# Side-chain replacements in a minibinder against purine nucleoside phosphorylase

A binder at this site on purine nucleoside phosphorylase, from a candidate-phylum bacterium, faced a mixed chemical problem: it had to cover hydrophobic side chains lying among charged residues and polar backbone groups, which are costly to strip of water.

Target sequence: MNKNKILVSACLAGVKCRYNGKDAFNEKILELMRESEIICVCPELLAGQPVPRCACNIHGGDGGSVINGTAKVIGADGKDYTQSYLNGAQKALEIAIENNVTCAYLKSKSPTCGYGKIYDQTGQNLVIGNGIFAALLIKNGIQVISLD

Starting 73-residue minibinder: NENEERKRQYIRIYIESLPELFPRIIEYIMRRRGVSPEEFLSSEDSEEAEEDIRLFLRAFRSFRNMLRQLLRQ

Folding the sequences together gives this model.
Amino acid sequence: MNKNKILVSACLAGVKCRYNGKDAFNEKILELMRESEIICVCPELLAGQPVPRCACNIHGGDGGSVINGTAKVIGADGKDYTQSYLNGAQKALEIAIENNVTCAYLKSKSPTCGYGKIYDQTGQNLVIGNGIFAALLIKNGIQVISLD
Amino acid sequence: NENEERKRQYIRIYIESLPELFPRIIEYIMRRRGVSPEEFLSSEDSEEAEEDIRLFLRAFRSFRNMLRQLLRQ
């Protein structure tokens, strides 16, 4: 009856909120919902970003570097989206804390939700690192699990 | 204006995403059980599918709630 609450990247639950307008529906969510209450968020929608939107990559490090002010989020259009992505990730973190989320299942490789591996500033190579939201969750003691 | 256009986009995303979930859930159950559509309709599997759909709609409610909060801004 009183299930634990877990956070899920909204695209994994079938929401068409990825930068290219697609979802990333993952059947693992159907298994998880039997054991846990699902809280769906999209940090990039919380940032007010459109769909579709320019693909973005982190320049100068990873999500932790963005939080520390030493890296930036740059779109394929060359524009700086750093403040917007930080604001959206902070709003998503507030939702996680308010709901006492025990862990988060996040979409892999995203500059926002990626955990363990993200694309570099070229958008072509996977490197070790975390997206902005994943880094915020970890700093706040919330476990992150990556799903494709 | 730009704010109103964004609100319309987000509502459209919710509306367009939700209906596709039902066939995904049904396909998942049929695959998990190894049954054809005809077998699914004439078995207890369709009742299980209805329960799974109810569970998933509760999960998807959290996304709707996120949008409601965001759209009030």
């Amino acid at each position: 009856m009183n299930k634990n609450k877990i956070l899920v990247s909204a695209c994994l639950a079938g929401v068409k909120c990825r930068y290219n307008g697609k979802d990333a529906f993952n059947e693992k969510i159907l298994e998880l919902m039997r054991e846990s209450e699902i809280i769906c968020v999209c940090p990039e929608l919380l940032a007010g970003q459109p769909v579709p939107r320019c693909a973005c990559n982190i320049h100068g490090g990873d999500g932790g570097s963005v939080i520390n002010g030493t890296a930036k989020v740059i779109g394929a259009d060359g524009k700086d989206y750093t403040q917007s992505y930080l604001n959206g990730a902070q709003k998503a973190l507030e939702i996680a804390i308010e709901n006492n989320v025990t862990c988060a299942y996040l979409k892999s490789k995203s500059p926002t939700c990626g955990y363990g591996k993200i694309y570099d500033q070229t958008g072509q190579n996977l490197v070790i690192g975390n997206g902005i939201f994943a880094a915020l969750l970890i700093k706040n003691g919330i476990q992150v699990i990556s799903l494709d | 204006n730009e704010n109103e256009e964004r609100k319309r986009q987000y509502i459209r995303i919710y509306i367009e995403s939700l209906p596709e979930l039902f066939p995904r859930i049904i396909e998942y159950i049929m695959r998990r059980r190894g049954v054809s559509p005809e077998e699914f309709l004439s078995s207890e599997d369709s009742e299980e599918a209805e329960e799974d759909i109810r569970l998933f709609l509760r999960a998807f409610r959290s996304f709707r709630n996120m949008l409601r909060q965001l759209l009030r801004q």

All structures and binding changes were computed, and none was confirmed by measurement. The binder met the target through helices 1 and 3. Each round altered the baseline, meaning the best binder up to that point.

## Round 1

According to the structural model, replacing asparagine 3 with arginine left binding essentially unaffected. Neither side chain, early in helix 1, made lasting contact with the target, and the starting design remained the baseline.

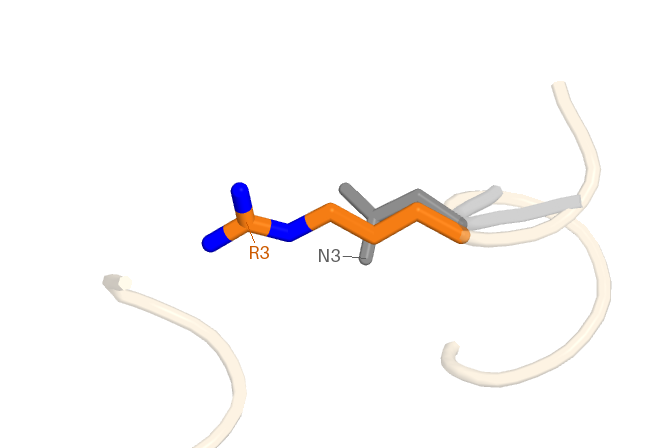
Asparagine 3 to arginine, with the old side chain gray and the new orange; target residues, blue in other close-ups, are too distant to appear. Only one of the repeated predictions is pictured each time, with dashes for its possible hydrogen bonds; a bond that most other predictions lack is treated as absent in the text.

## Round 2

Given glutamate 51 to lysine, the binder was predicted to bind much as before. This helix 3 position had no stable target partner with either charge, and the replacement was not kept.

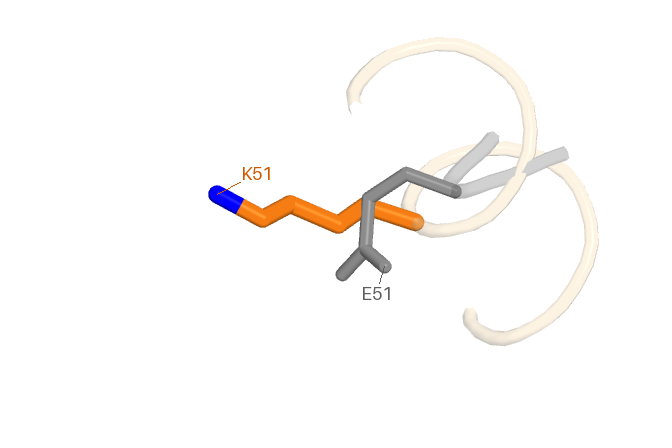
Glutamate 51 to lysine, with no target residue near enough to draw.

## Round 3

The computed outcome of arginine 24 to lysine, alanine 59 to glutamine and serine 62 to arginine was a loss of engagement. In helix 1, Lys24 still touched target Phe25 but lacked the salt bridge to Asp23. In helix 3, Gln59 added contact with target Met33, while Arg62 traded serine's hydrogen bonds to the backbone of target Ile38 and Cys40 for a salt bridge with Glu37. That may have been a poor exchange, although no replacement was tested alone. The baseline stood.

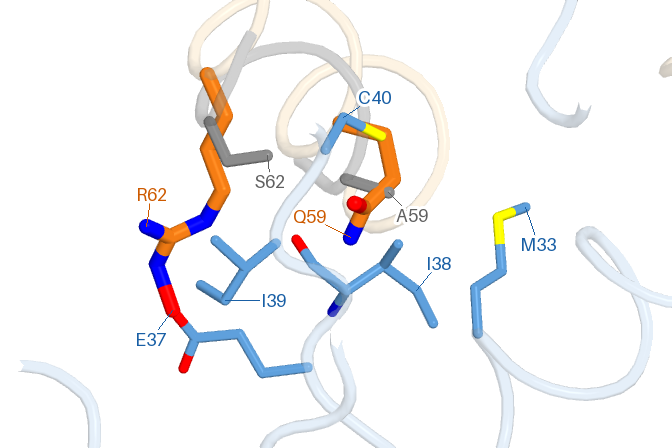
Serine 62 to arginine and alanine 59 to glutamine, with target Met33, Glu37, Ile38 and Cys40.

## Round 4

The predicted effect of isoleucine 25 to leucine was neutral. Both isomers rested against target Leu30 from helix 1, apparently offering equivalent hydrophobic surface. Isoleucine was retained.

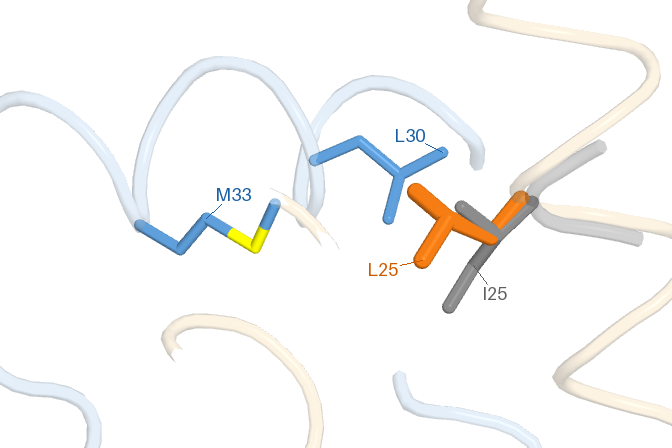
Isoleucine 25 to leucine beside target Leu30 and Met33.

## Round 5

Arginine 6 to glycine, leucine 21 to lysine and aspartate 52 to asparagine left the modelled hold far looser, and were discarded. The variant could not be placed reliably, so only the former contacts offered clues. Arg6 had lain along target Gly48 to Pro50, Leu21 had covered target Gly14 and Phe25, and Asp52 had paired with target Arg34. Removing a side chain, charging a nonpolar contact and neutralizing a salt bridge could each have contributed.

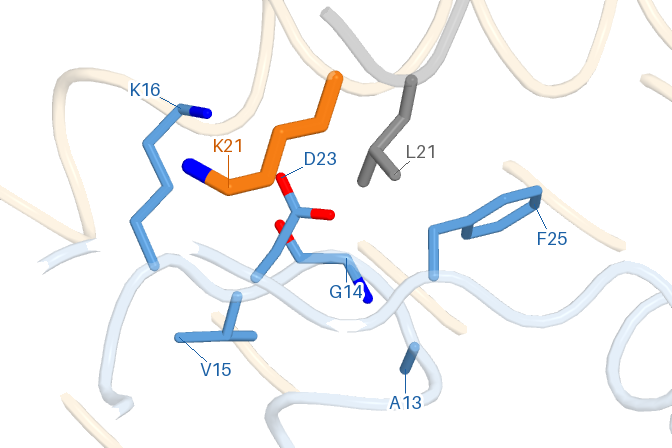
Leucine 21 to lysine, with the variant laid onto the earlier pose, near target Gly14, Val15 and Phe25.

## Round 6

Relative to the baseline, serine 17 to arginine was predicted to bind far worse, and serine stayed. From helix 1, its hydroxyl had hydrogen-bonded to the backbone of target Lys16. No dependable arrangement emerged with arginine, suggesting that the helix ran too close to this target loop to admit a long side chain.

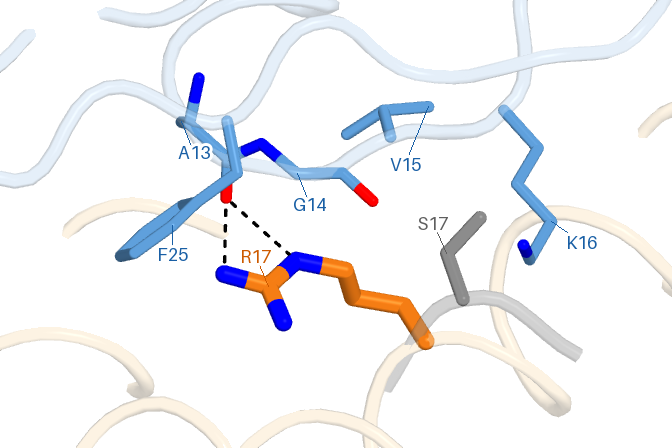
Serine 17 to arginine beside target Ala13 to Lys16 and Phe25.

## Round 7

According to the model, glutamate 20 to aspartate left binding about the same. The shorter acid in helix 1 preserved both the salt bridge to target Lys16 and the proximity to like-charged target Asp23. Binder Ile25 lost contact with target Leu30 at no evident cost. Glutamate was retained.

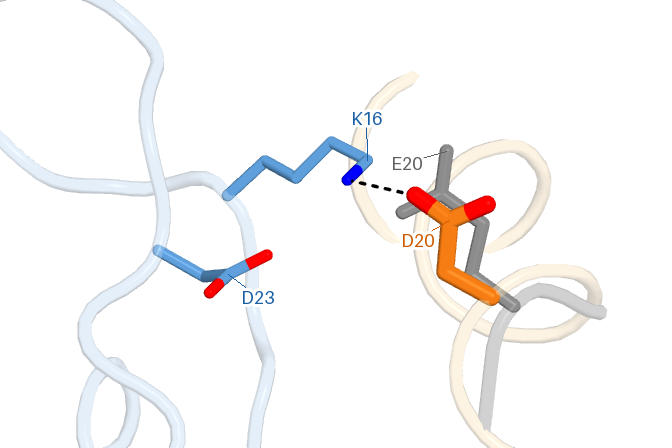
Glutamate 20 to aspartate with target Lys16 and Asp23.

## Round 8

Given leucine 70 to valine, the binder was expected to bind about equally well. The smaller side chain, late in helix 3, still reached target Leu46, and binder Met66 gained contact with target Cys42. The baseline was unchanged.

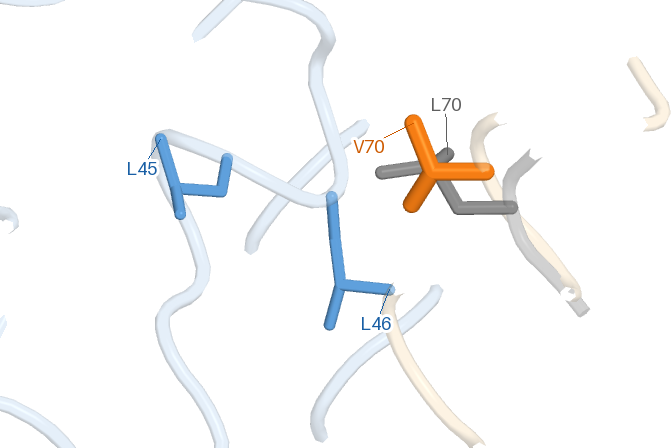
Leucine 70 to valine beside target Leu45 and Leu46.

## Round 9

The computed outcome of isoleucine 13 to tryptophan, serine 17 to asparagine and methionine 66 to glutamine was a large loss. The binding geometry became uncertain, and the set was dropped. Ile13 had fitted against target Lys16 and Val51, and Met66 against target Val41 and Leu46. Enlarging positions 13 and 17, a helical turn apart, may have crowded the interface, but the share due to Gln66 could not be separated.

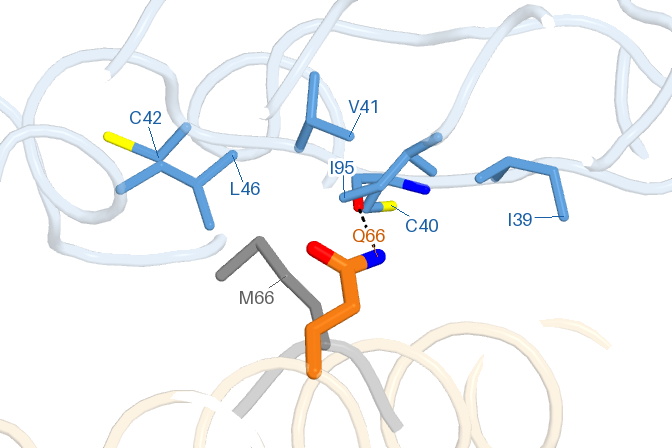
Methionine 66 to glutamine near target Cys40, Val41, Cys42 and Leu46.

## Round 10

The predicted effect of serine 17 to asparagine, isoleucine 25 to aspartate and methionine 66 to tryptophan was strongly detrimental. No trustworthy complex was obtained, and none was kept. Asn17 was shared with the previous round, casting further suspicion on the loss of serine. However, a carboxylate facing target Leu30, or a bulky indole beside target Val41, could also have been responsible.

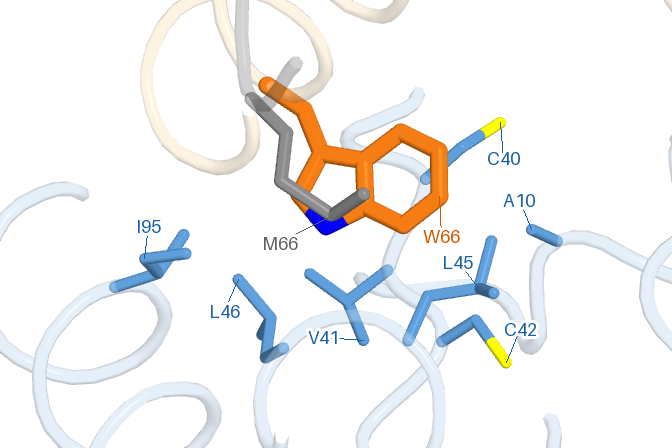
Methionine 66 to tryptophan near target Cys40 to Cys42, Leu45 and Leu46.

## Round 11

Methionine 66 to glutamate left the modelled hold far tighter, and this variant became the baseline. Methionine had offered only nonpolar contact with target Val41 and Leu46. Glutamate lay against target Cys40 and Val41 and hydrogen-bonded to the backbone of Cys42. A carboxylate is a strong acceptor for a backbone NH, which plausibly anchored helix 3. Glutamine can also accept such a bond, but its companion replacements in round 9 prevented a fair comparison.

Elsewhere, binder Tyr14 met target Val15, and binder Tyr28 and Glu51 engaged target Arg34, while binder Leu21 lost contact with target Gly14 and Phe25.

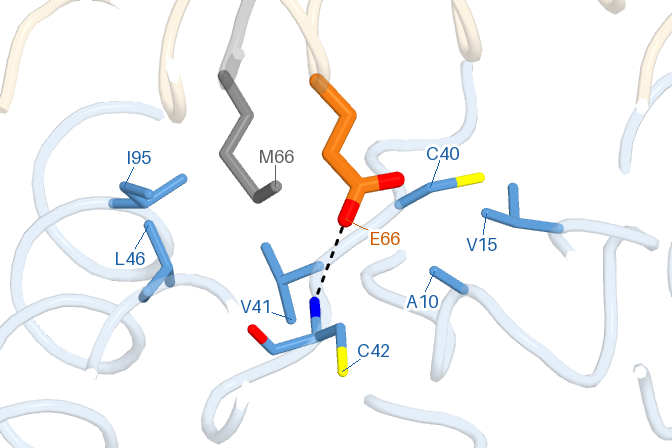
Methionine 66 to glutamate near target Cys40, Val41, Cys42 and Leu46.

## Round 12

Relative to the baseline, the combination of glutamate 51 to lysine, leucine 55 to methionine and phenylalanine 63 to tyrosine was predicted to bind better. All three helix 3 replacements were carried forward.

Tyr63 preserved the ring's contact with target Ala13 and Val15 and added hydrogen bonds to their backbone, which phenylalanine's side chain cannot make. Met55 touched target Leu30 in place of Met33, remaining against Arg34. Lys51 exchanged a salt bridge with target Arg34 for one with Glu35, although it stayed near the like-charged arginine. The new hydroxyl was an attractive explanation, but it was not isolated, and Lys51 had been neutral only on an earlier baseline.

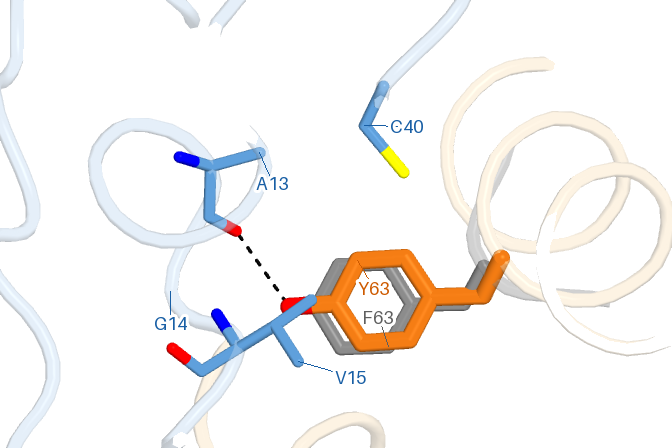
Phenylalanine 63 to tyrosine with target Ala13, Gly14, Val15 and Cys40.

## Round 13

According to the model, tyrosine 10 to methionine, phenylalanine 22 to lysine and tyrosine 28 to tryptophan greatly decreased binding. These helix 1 replacements left the binder without a well-defined placement and were rejected. Tyr10 had hydrogen-bonded to the backbone of target Leu45, Gly48 and Gln49, a role methionine was unlikely to fill. Tyr28 had leaned on target Glu27 and Leu30, where tryptophan might fit poorly. Phe22 had no persistent target contact, although lysine there could have disturbed the binder's fold.

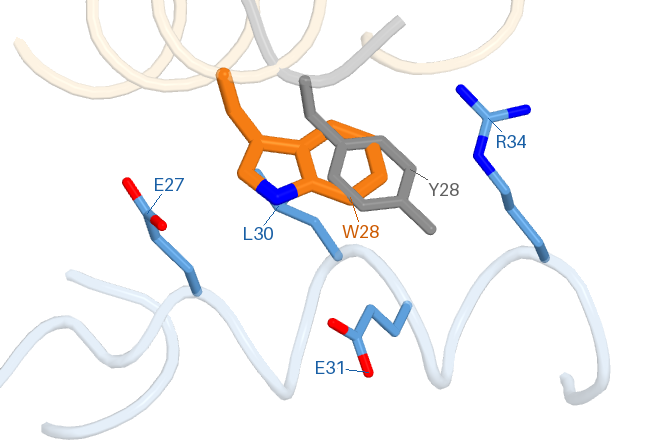
Tyrosine 28 to tryptophan with target Glu27, Leu30, Glu31 and Arg34.

## Round 14

Given tyrosine 14 to phenylalanine, serine 46 to aspartate and asparagine 65 to arginine, the binder was predicted to bind much as before. Phe14 maintained contact with target Val15 without the hydroxyl, and loop position 46 stayed off the interface. Arg65 in helix 3 newly touched target Ile39 and hydrogen-bonded to Asn99, with no apparent net benefit. The baseline stood.

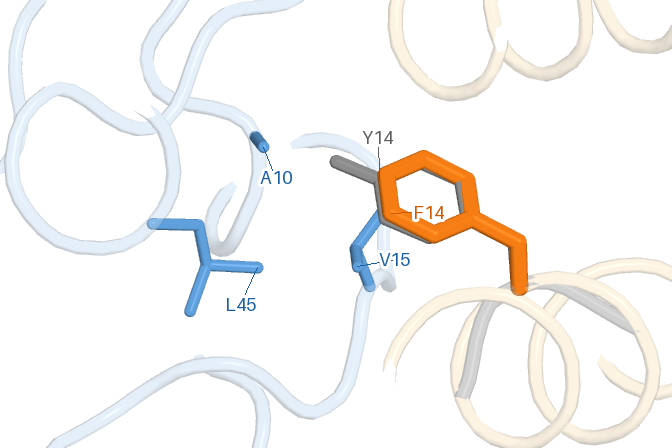
Tyrosine 14 to phenylalanine near target Ala10, Val15 and Leu45.

## Round 15

The computed outcome of methionine 30 to glutamate was essentially no change. Neither residue at this helix 1 position engaged the target consistently, and methionine was retained.

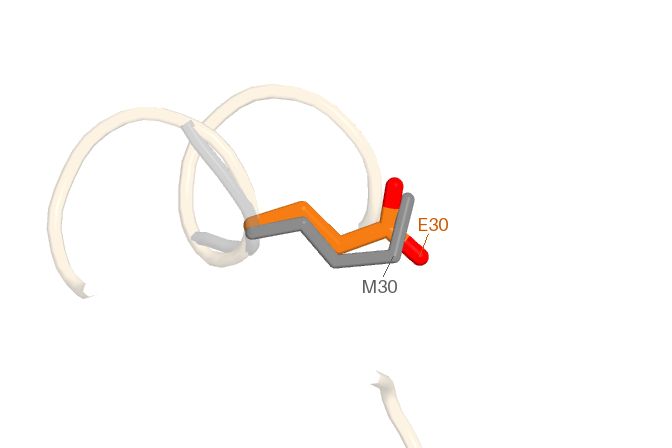
Methionine 30 to glutamate, with no target residue within drawing range.

## Round 16

The predicted effect of arginine 6 to phenylalanine, alanine 59 to lysine and leucine 70 to threonine was strongly detrimental. Phe6 touched target Gly48 but lacked arginine's hydrogen bond to its backbone. Lys59 bonded to the backbone of target Met33 and Ser36, while Thr70 left target Leu45 and Leu46 for Ile95. The binder moved on the target, and its Tyr10 lost hydrogen bonds to target Leu45 and Gly48. The new contacts apparently could not offset the disruption along this loop, and the set was discarded.

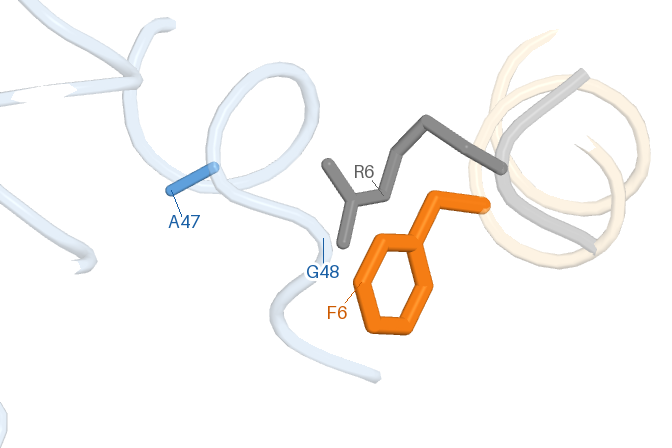
Arginine 6 to phenylalanine near target Ala47 and Gly48, with the old binder laid onto the new pose.

## Round 17

Arginine 6 to tyrosine, glutamate 20 to tyrosine and leucine 70 to tryptophan left the modelled hold looser, and were not adopted. Tyr6 met target Gly48 without hydrogen-bonding, Tyr20 touched target Lys16 without the salt bridge, and Trp70 reached target Leu46 but not Leu45. Binder Tyr10 again lost its bonds to target Leu45 and Gly48. This recurrence hinted that Arg6 or Leu70, replaced in both rounds, helped to seat Tyr10.

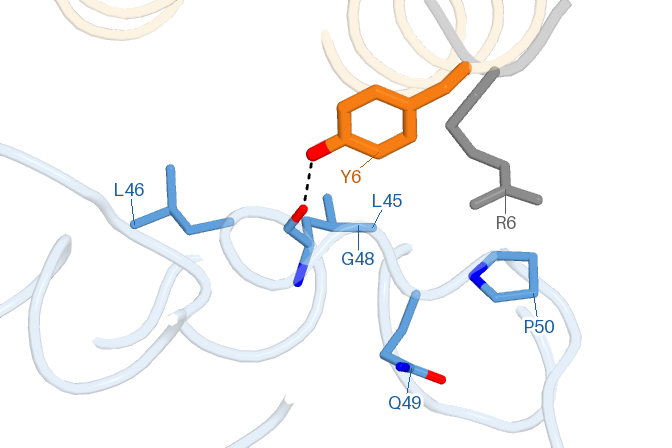
Arginine 6 to tyrosine with target Leu45, Leu46 and Gly48 to Pro50.

## The resulting design

The best design came from round 12 and was predicted to bind far better than the start. It carried glutamate 51 to lysine, leucine 55 to methionine, phenylalanine 63 to tyrosine and methionine 66 to glutamate.

Final sequence: NENEERKRQYIRIYIESLPELFPRIIEYIMRRRGVSPEEFLSSEDSEEAEKDIRMFLRAFRSYRNELRQLLRQ

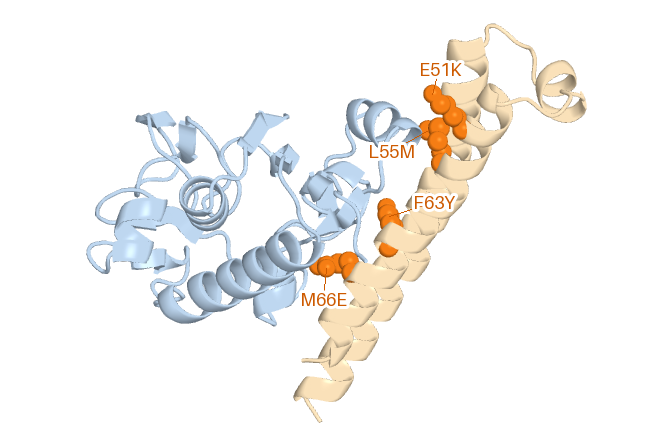
The final complex, with the target pale blue, the binder pale orange and side chains differing from the start as orange spheres.

The predictions favored side chains that hydrogen-bonded to the target's backbone. Single replacements gave the clearest support for glutamate at binder position 66, facing target Cys42, and for a small serine at 17, facing target Lys16. Combined replacements suggested similar roles for binder Arg6, Tyr10, Ser62 and Tyr63. Around these, the favored design placed hydrophobic residues at 13, 21, 55 and 70, and acids at 20 and 52 opposite target Lys16 and Arg34.

Conservative replacements at binder positions 14, 20, 25 and 70, and new charges away from the interface, made little predicted difference. The predictions argued against bulk at 17 and, less directly, against aromatic residues at 6, charges at 21 or 25, and surrendering backbone hydrogen bonds for extra nonpolar contact or a salt bridge.